Scientist: The target is the UPF0102 protein Tph_c10340, from the Terrabacteria group, and the binder is a nanobody.

The target sequence is: MGSARSVGLRGEELALSFLSRLGYHLLEKNYRCRLGEIDLIMKDGQNLVFIEVKTRRSDSYGAPQEAVGPLKQAKIRKLARYYLMTKGIREQQVRFDVVAIRFGGGKYHIEHLKGVF

The starting nanobody is: DVQLVESGGGLVQAGGSLRLSCAASGFTFSDFLLYWGRQAPGKGREWVSGIYLFDNLTAYASSVKGRFTISRDNAKNTLYLQMNNLKPEDTALYYCARLGSGYIIQSYWGQGTQVTVSS

Folding the sequences together gives this model.
Amino acid sequence: MGSARSVGLRGEELALSFLSRLGYHLLEKNYRCRLGEIDLIMKDGQNLVFIEVKTRRSDSYGAPQEAVGPLKQAKIRKLARYYLMTKGIREQQVRFDVVAIRFGGGKYHIEHLKGVF
Amino acid sequence: DVQLVESGGGLVQAGGSLRLSCAASGFTFSDFLLYWGRQAPGKGREWVSGIYLFDNLTAYASSVKGRFTISRDNAKNTLYLQMNNLKPEDTALYYCARLGSGYIIQSYWGQGTQVTVSS
């Protein structure tokens, strides 16, 4: 089976395709700066959406953790503000989503958690 | 009310230096992300440099990295931009800004201070 990195990359591609079909517009994929990384940055109507993609094999023990812990939440919020700063935005509505993907048996299941933090 | 008042601009020869100041009031200085932007005549706004006050982490646009230094004095609620080795293309109205947090993220800008770099 592929490496954890390979599964994560496939998960990000699936999340992007899924959200694009829902009408979201991609702005950044794998946004990186000194403060860290955001998996996807997309527009959903008026919202600038910062998306954490979580992937897990369905044959692993434990349910995939859909929630993002407090440290990661703070990091993502900081990165979002850094991104907006570099764009010189006067005003922007923002939202923080999780897309959880489970792989198993040649199949996958996607759960989109809107505005979870 | 949030107020940001820039000062320290002026006319300087290419290769020279200036230090800009931004006096802040009406908010808890240490709780926000602060940055400098600039706008040259007839051009859009350009982000120059920012600082995360909690972490004291700094960031710079590639066009100014190595020449400009952002800093702050929390006791005076003042943000600084030390500009060295100035070039004519640095000519612009320089403004400081505060980036908020929450569900609707807003930048609050000052009126700006003019920097003019002669060749």
């Amino acid at each position: 089976m592929g490496s954890a990195r390979s599964v994560g990359l496939r998960g990000e591609e699936l999340a992007l395709s899924f959200l694009s079909r829902l009408g979201y517009h991609l702005l950044e994929k794998n946004y990186r700066c000194r403060l860290g990384e955001i998996d996807l940055i997309m527009k959903d109507g008026q919202n600038l959406v910062f998306i954490e993609v979580k992937t897990r094999r369905s044959d692993s023990y434990g349910a995939p953790q859909e929630a993002v812990g407090p440290l990661k939440q703070a990091k993502i919020r900081k990165l979002a503000r850094y991104y907006l700063m570099t764009k010189g935005i006067r005003e922007q509505q923002v939202r923080f989503d999780v897309v959880a993907i489970r792989f198993g048996g040649g199949k996958y299941h996607i759960e989109h958690l809107k505005g979870v933090f | 009310d949030v107020q940001l008042v820039e000062s320290g601009g002026g006319l300087v020869q290419a290769g020279g230096s200036l230090r800009l100041s931004c006096a802040a009031s009406g908010f808890t200085f240490s709780d926000f992300l602060l940055y400098w932007g600039r706008q040259a005549p007839g051009k859009g706004r350009e982000w120059v440099s920012g600082i995360y006050l909690f972490d004291n982490l700094t960031a710079y646009a590639s066009s100014v990295k190595g020449r400009f230094t952002i800093s702050r004095d929390n006791a005076k609620n003042t943000l600084y931009l030390q500009m060295n080795n100035l070039k004519p293309e640095d000519t612009a109205l320089y403004y400081c800004a505060r980036l908020g947090s929450g569900y609707i993220i807003q930048s609050y800008w000052g009126q700006g201070t003019q920097v003019t770099v002669s060749s």

Where do they meet?

Colleague: The site centers on a target helix carrying K78, R81, Y82, L84 and M85. It continues through I89 and R90 into a strand that includes E91 to F96, and also takes in the target's loop residues R34 and L35. Numbering is sequential along each chain and follows no antibody scheme. All the structures are modelled, and the effects on binding are computed from them rather than measured.

Scientist: The first candidate combines L33I in the binder's CDR1 with Q106R in CDR3. L33 rests against the target's R81 and M85, while Q106 touches and hydrogen-bonds to its E91. What happens?

Colleague: Predicted affinity rises sharply, and this becomes the parent sequence, the one that further substitutions build on. I33 keeps the same partners, and R106 forms a salt bridge with target E91, though binder L99 loses its packing on target R81. The charge pairing is a plausible cause, but the substitutions arrive together, so neither can take sole credit.

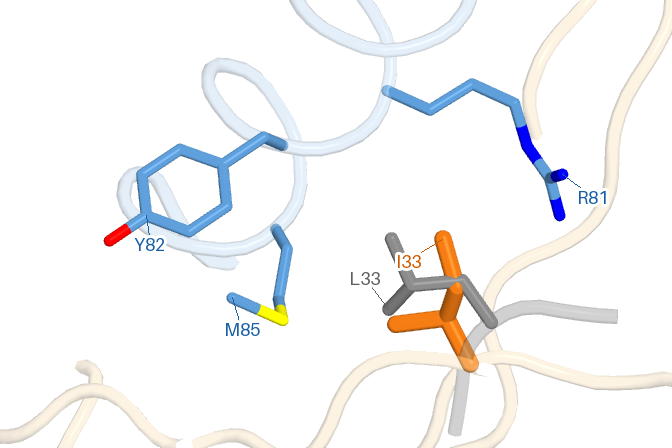
L33I beside target R81, Y82 and M85, with the old side chain gray, the new one orange and target residues blue. In every panel, a dashed line is a polar contact in that particular model; the description keeps to bonds found in a majority of the models.

Scientist: What about G100R in CDR3? That glycine only grazes target R81.

Colleague: It comes out far behind in the prediction and is dropped. No reliable binding arrangement emerges, so I can only infer that a long, positive side chain is crowded here or repelled by the target's arginine.

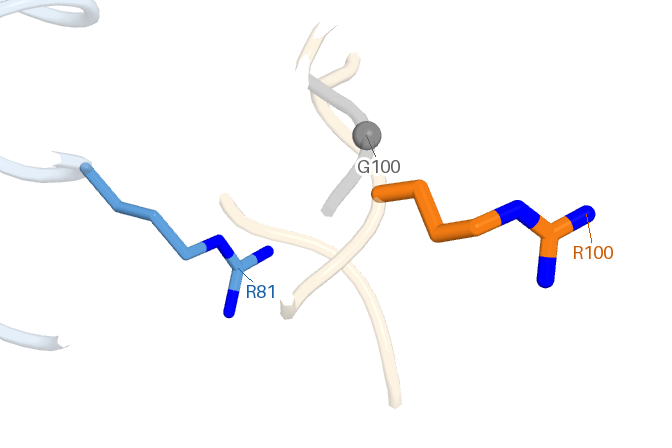
G100R near target R81, with the variant laid onto the earlier design's pose.

Scientist: I104, also in CDR3, lies against target E91. How does I104H fare?

Colleague: Predicted affinity is about the same, so isoleucine stays. Histidine touches and hydrogen-bonds to target E91 and Q93, and binder Y103 gains packing on target V94. The new hydrogen bonds may merely replace ones these polar groups would make with water.

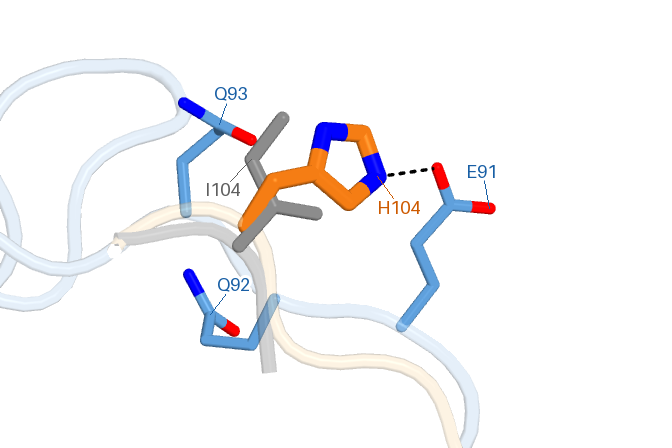
I104H alongside target E91, Q92 and Q93.

Scientist: And L34P in CDR1, where the leucine hardly reaches target M85?

Colleague: That is predicted to weaken binding and is not kept. Proline is just as marginal a contact. Elsewhere, binder Y52 loses a hydrogen bond to the backbone of target K78, while binder L99 gains packing and a backbone hydrogen bond with target R81. Proline restricts the backbone and lacks an amide hydrogen, so it may disturb the support for neighboring interface residues.

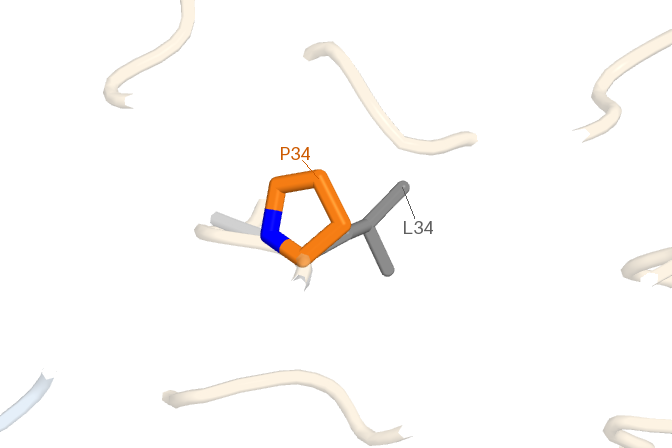
L34P, with no target residue close enough to be drawn.

Scientist: Next door, I33 contacts target R81 and M85. What does I33V do?

Colleague: The candidate comes out level in the prediction, and I33 remains. Valine reaches both partners, and the backbones of binder D31 and L99 gain hydrogen bonds to target R81. Isoleucine's extra carbon seems dispensable.

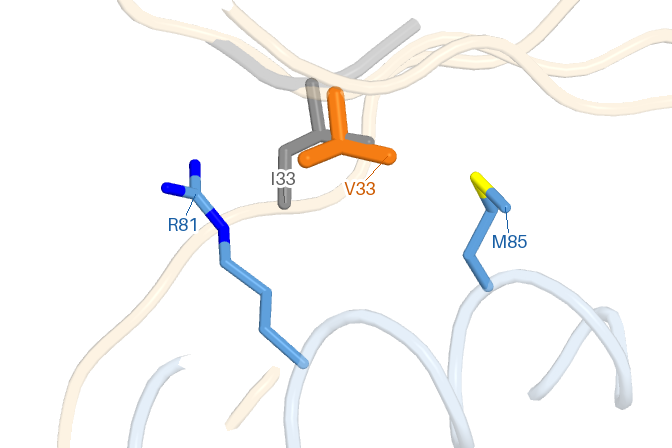
I33V next to target R81 and M85.

Scientist: F32 in CDR1 has no consistent contact with the target. What follows from F32T?

Colleague: It is expected to enhance affinity, and it joins the parent sequence. Threonine makes no lasting contact either, but binder D31 gains a salt bridge with target R81, and the backbones of D31 and L99 hydrogen-bond to that arginine. Binder W47 loses a hydrogen bond to the backbone of target M85, and binder S107 stops packing against target R90. The benefit is probably indirect, perhaps from CDR1 settling differently.

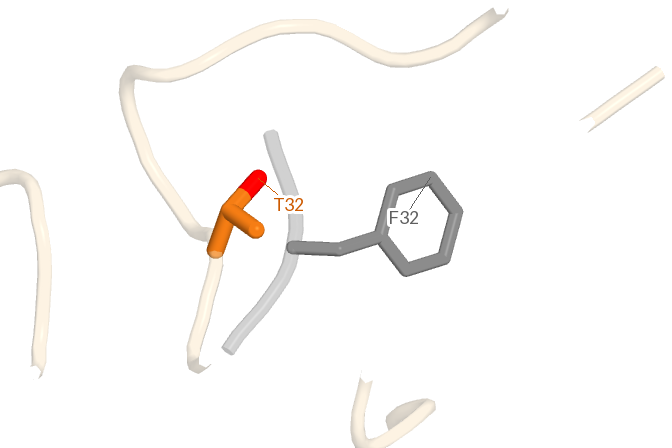
F32T, with no target residue near enough to show.

Scientist: L99 in CDR3 sits among target R81, M85 and I89, with its backbone hydrogen-bonded to R81. How about L99F?

Colleague: Predicted affinity falls steeply, so leucine stays. The candidate has no dependable pose from which to read contacts. A broad, rigid ring may not fit the space that leucine occupies.

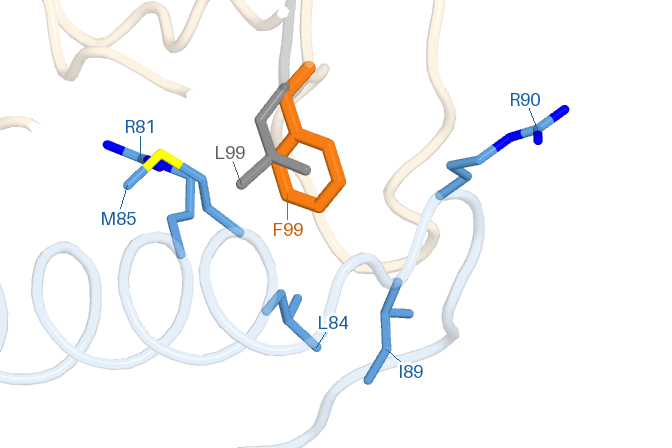
L99F among target R81, L84, M85, I89 and R90.

Scientist: Binder R106 lies along target E91 and forms a salt bridge with it. What is the effect of R106Y?

Colleague: It is computed to be strongly unfavorable and is set aside. Tyrosine still touches E91 but cannot pair with its charge. Binder L99 also loses target I89, while binder S107 regains packing on target R90. This suggests that the positive charge at 106 matters more than contact alone.

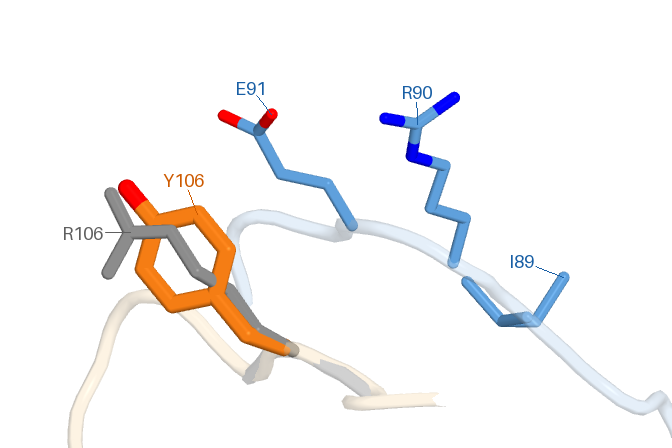
R106Y beside target I89, R90 and E91.

Scientist: I105 in CDR3 nestles against target L84 and V94, and shares a backbone hydrogen bond with target Q92. What does I105Y give?

Colleague: A large drop in predicted affinity, so the parent sequence stands. Tyrosine retains those contacts and adds target R81. However, binder G100 and S101 lose their interactions with R81, and binder R106 loses packing on target E91. Despite gains at binder W47 and L99, the ring probably displaces the surrounding loop.

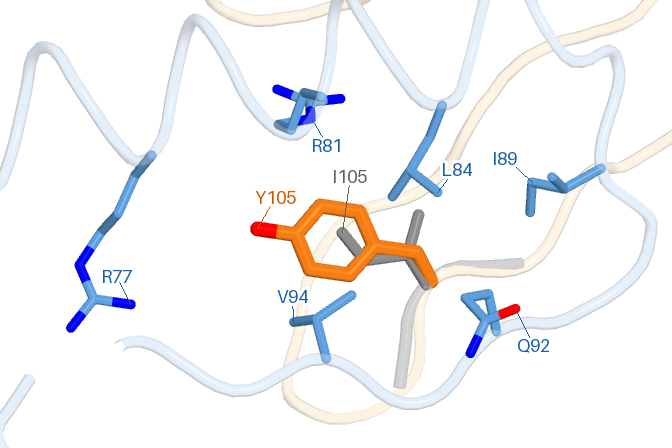
I105Y with target R77, R81, L84, I89, Q92 and V94.

Scientist: In CDR2, Y52 leans on target L35 and K78. How does Y52L compare?

Colleague: It comes out ahead in the prediction and is carried forward. Leucine keeps both partners and adds target Y82 and M85, while binder D55 now packs against K78 as well as pairing with its charge. A smaller, branched side chain seems to settle better into this largely nonpolar patch.

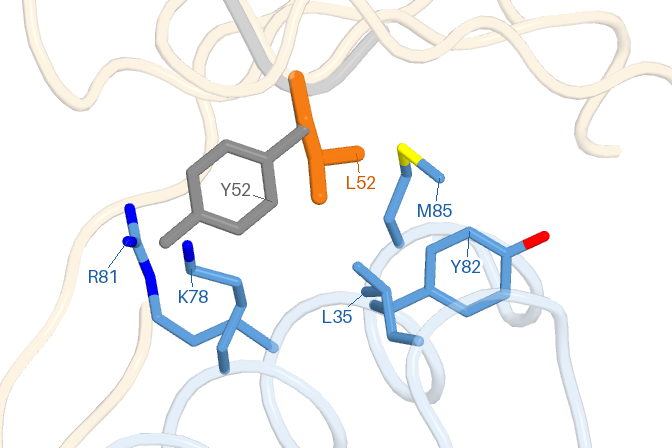
Y52L amid target L35, K78, R81, Y82 and M85.

Scientist: Back at binder I105, with its packing on target L84 and V94 and its backbone bond to Q92, what about I105W?

Colleague: It is expected to reduce affinity greatly and is not adopted. Tryptophan keeps those contacts and reaches target A80, R81 and F96. Binder L99 gains target L84, but both it and G100 lose their backbone hydrogen bonds to target R81, and binder L57 loses target R34. As with tyrosine, the bulk appears to add contacts at the expense of the loop's fit.

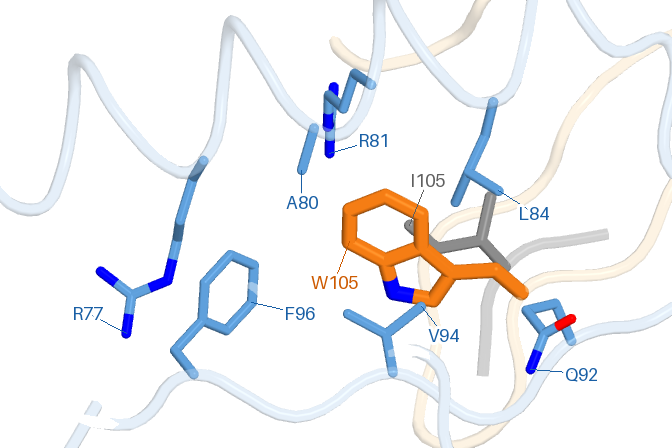
I105W with target R77, A80, R81, L84, Q92, V94 and F96.

Scientist: G102 in CDR3 just brushes target V94. What happens with G102Q?

Colleague: That is predicted to weaken binding substantially, so glycine stays. Glutamine makes no closer contact, while binder Y35, L99 and Y103 lose target G88, I89 and F117, respectively. The loop may need a backbone shape here that glycine adopts more easily.

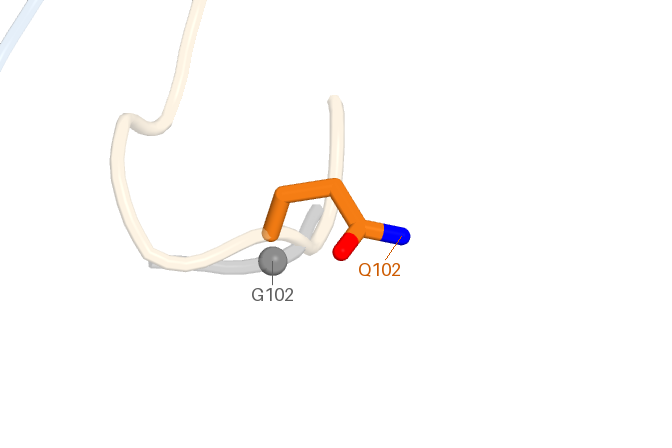
G102Q, with no target residue within drawing distance.

Scientist: And I105D, replacing the isoleucine that contacts target L84, V94 and the Q92 backbone?

Colleague: The candidate lands far behind in the prediction and is discarded. It has no trustworthy pose. Burying a negative charge against nonpolar side chains would be costly, which is a likely explanation.

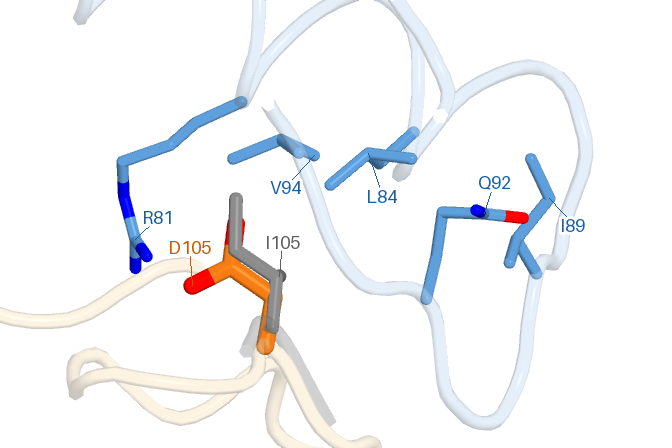
I105D near target R81, L84, I89, Q92 and V94.

Scientist: L57 in CDR2 touches the target loop at R34 and L35. What does L57F do?

Colleague: Predicted affinity holds about steady, and L57 is retained. Phenylalanine keeps both contacts and picks up target Y82, but binder L52 loses that same partner. Binder Y35 also loses target G88, and binder R45 no longer sits near the like-charged target R90. These changes may roughly cancel.

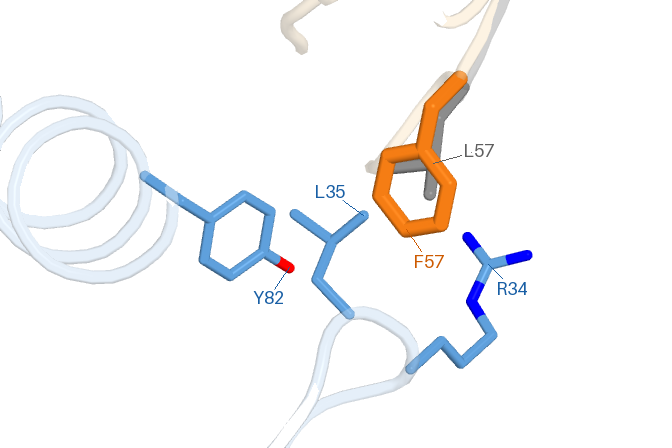
L57F beside target R34, L35 and Y82.

Scientist: What about I104V, where the binder's isoleucine rests on target E91?

Colleague: It is computed to be roughly neutral, leaving the parent sequence as it is. Valine makes the same contact, so the shorter side chain appears sufficient.

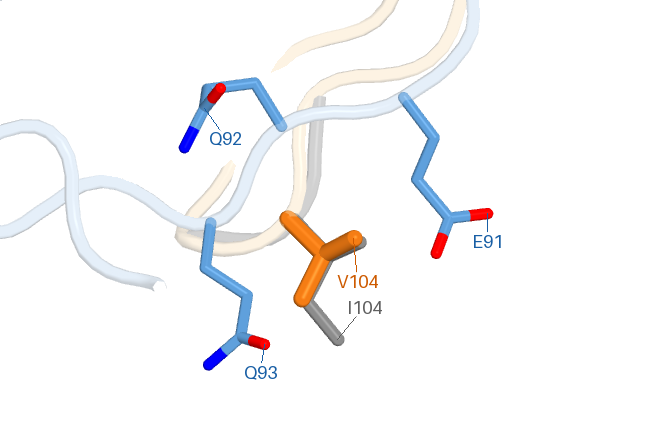
I104V alongside target E91, Q92 and Q93.

Scientist: And I104T, at that same contact with target E91?

Colleague: The prediction is again a tie, and I104 stays. Threonine also lies against E91. Together with histidine and valine, it suggests that this position cares little about polarity.

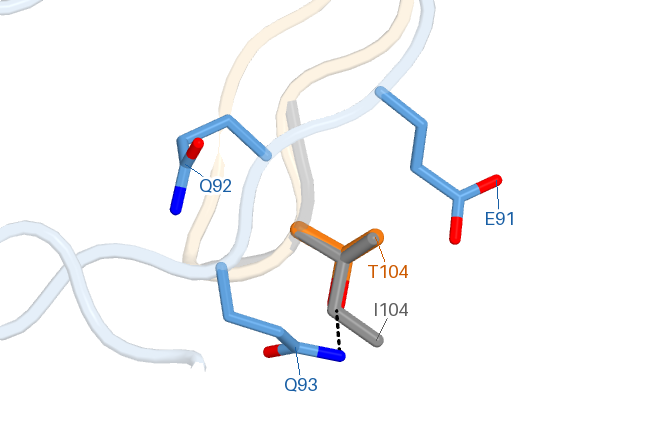
I104T next to target E91, Q92 and Q93.

Scientist: Y103 in CDR3 pairs its backbone with target V94 and lays its side chain on target F96 and F117. How does Y103L fare?

Colleague: Expected affinity hardly changes, so tyrosine remains. Leucine preserves the backbone hydrogen bond but loses both aromatic partners, and binder R45 is no longer close to target R90. The backbone pairing may matter more than the ring, though reduced charge repulsion could be masking a loss.

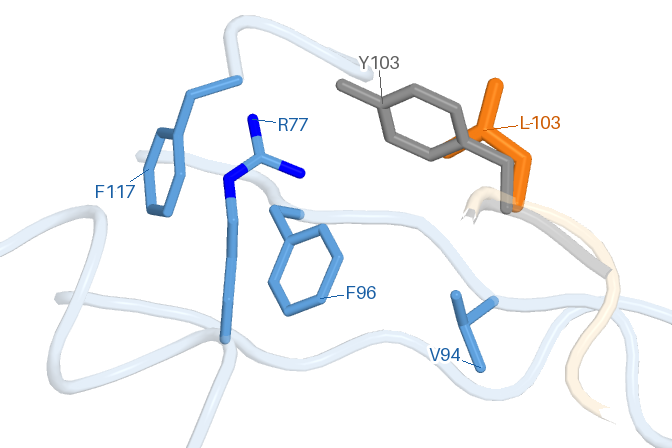
Y103L with target R77, V94, F96 and F117.

Scientist: Suppose L99F and I105F come together. L99 contacts target R81, M85 and I89, and I105 contacts target L84, V94 and the Q92 backbone.

Colleague: The pair is computed to be highly unfavorable, and neither is kept. No convincing complex emerges. Crowding is plausible, but L99F already does about as poorly alone, so the effect of I105F cannot be separated out.

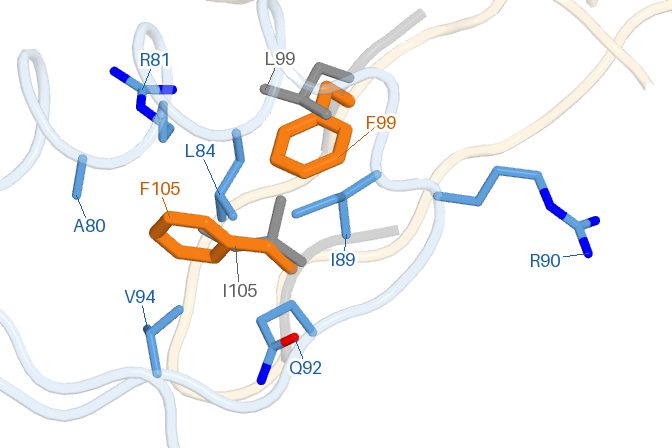
L99F and I105F among target A80, R81, L84, I89, R90, Q92 and V94.

Scientist: What does L99E do at that leucine's place among target R81, M85 and I89?

Colleague: Predicted affinity falls a long way, and leucine stays. The pose is too uncertain to assign contacts. Although target R81 offers an opposite charge, glutamate probably suits its nonpolar neighbors poorly. Taken with phenylalanine, this points to a need for both the shape and the hydrophobicity of leucine.

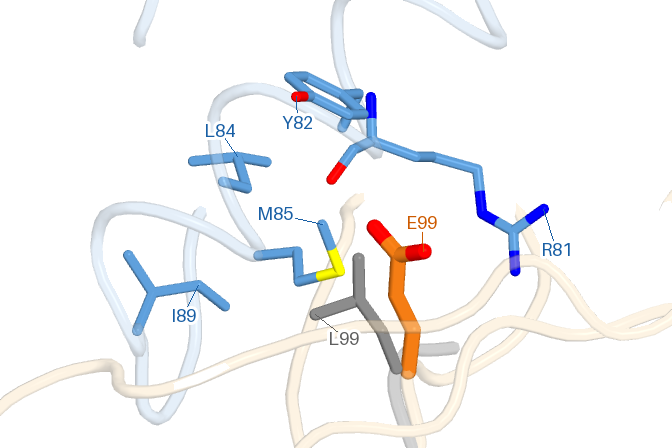
L99E near target R81, Y82, L84, M85 and I89, with the variant laid onto the earlier design's pose.

Scientist: Which candidate ranks best overall?

Colleague: The one carrying F32T, L33I, Y52L and Q106R. It comes out far ahead of the start in the prediction, and its interface is modelled with confidence.

Its sequence is: DVQLVESGGGLVQAGGSLRLSCAASGFTFSDTILYWGRQAPGKGREWVSGILLFDNLTAYASSVKGRFTISRDNAKNTLYLQMNNLKPEDTALYYCARLGSGYIIRSYWGQGTQVTVSS

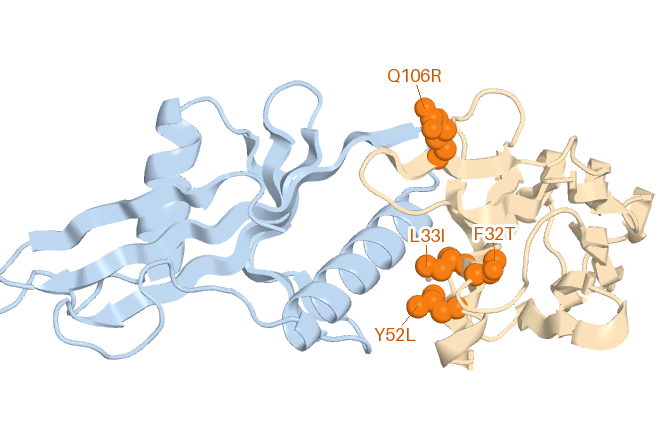
The whole final complex, with the target pale blue, the binder pale orange and side chains that differ from the start as orange spheres.

Scientist: So what does this target want from a binder?

Colleague: The predictions favor a CDR3 whose backbone at 103, 105 and 107 pairs with target V94, Q92 and R90. They favor medium-sized aliphatic side chains against the target helix, leucine at binder 99 and isoleucine at 105, plus arginine at 106 opposite target E91. Outside CDR3, they favor leucine at binder 52 against target L35, Y82 and M85, and threonine over phenylalanine at binder 32. Isoleucine and valine serve equally at binder 33, and positions 57, 103 and 104 tolerate the alternatives tried.

In the binder, they argue against aromatic or acidic residues at 99 and 105, long side chains in place of G100 and G102, proline at 34, and giving up the charge at 106. Extra contacts are a poor guide when they come at the cost of the loop's fit.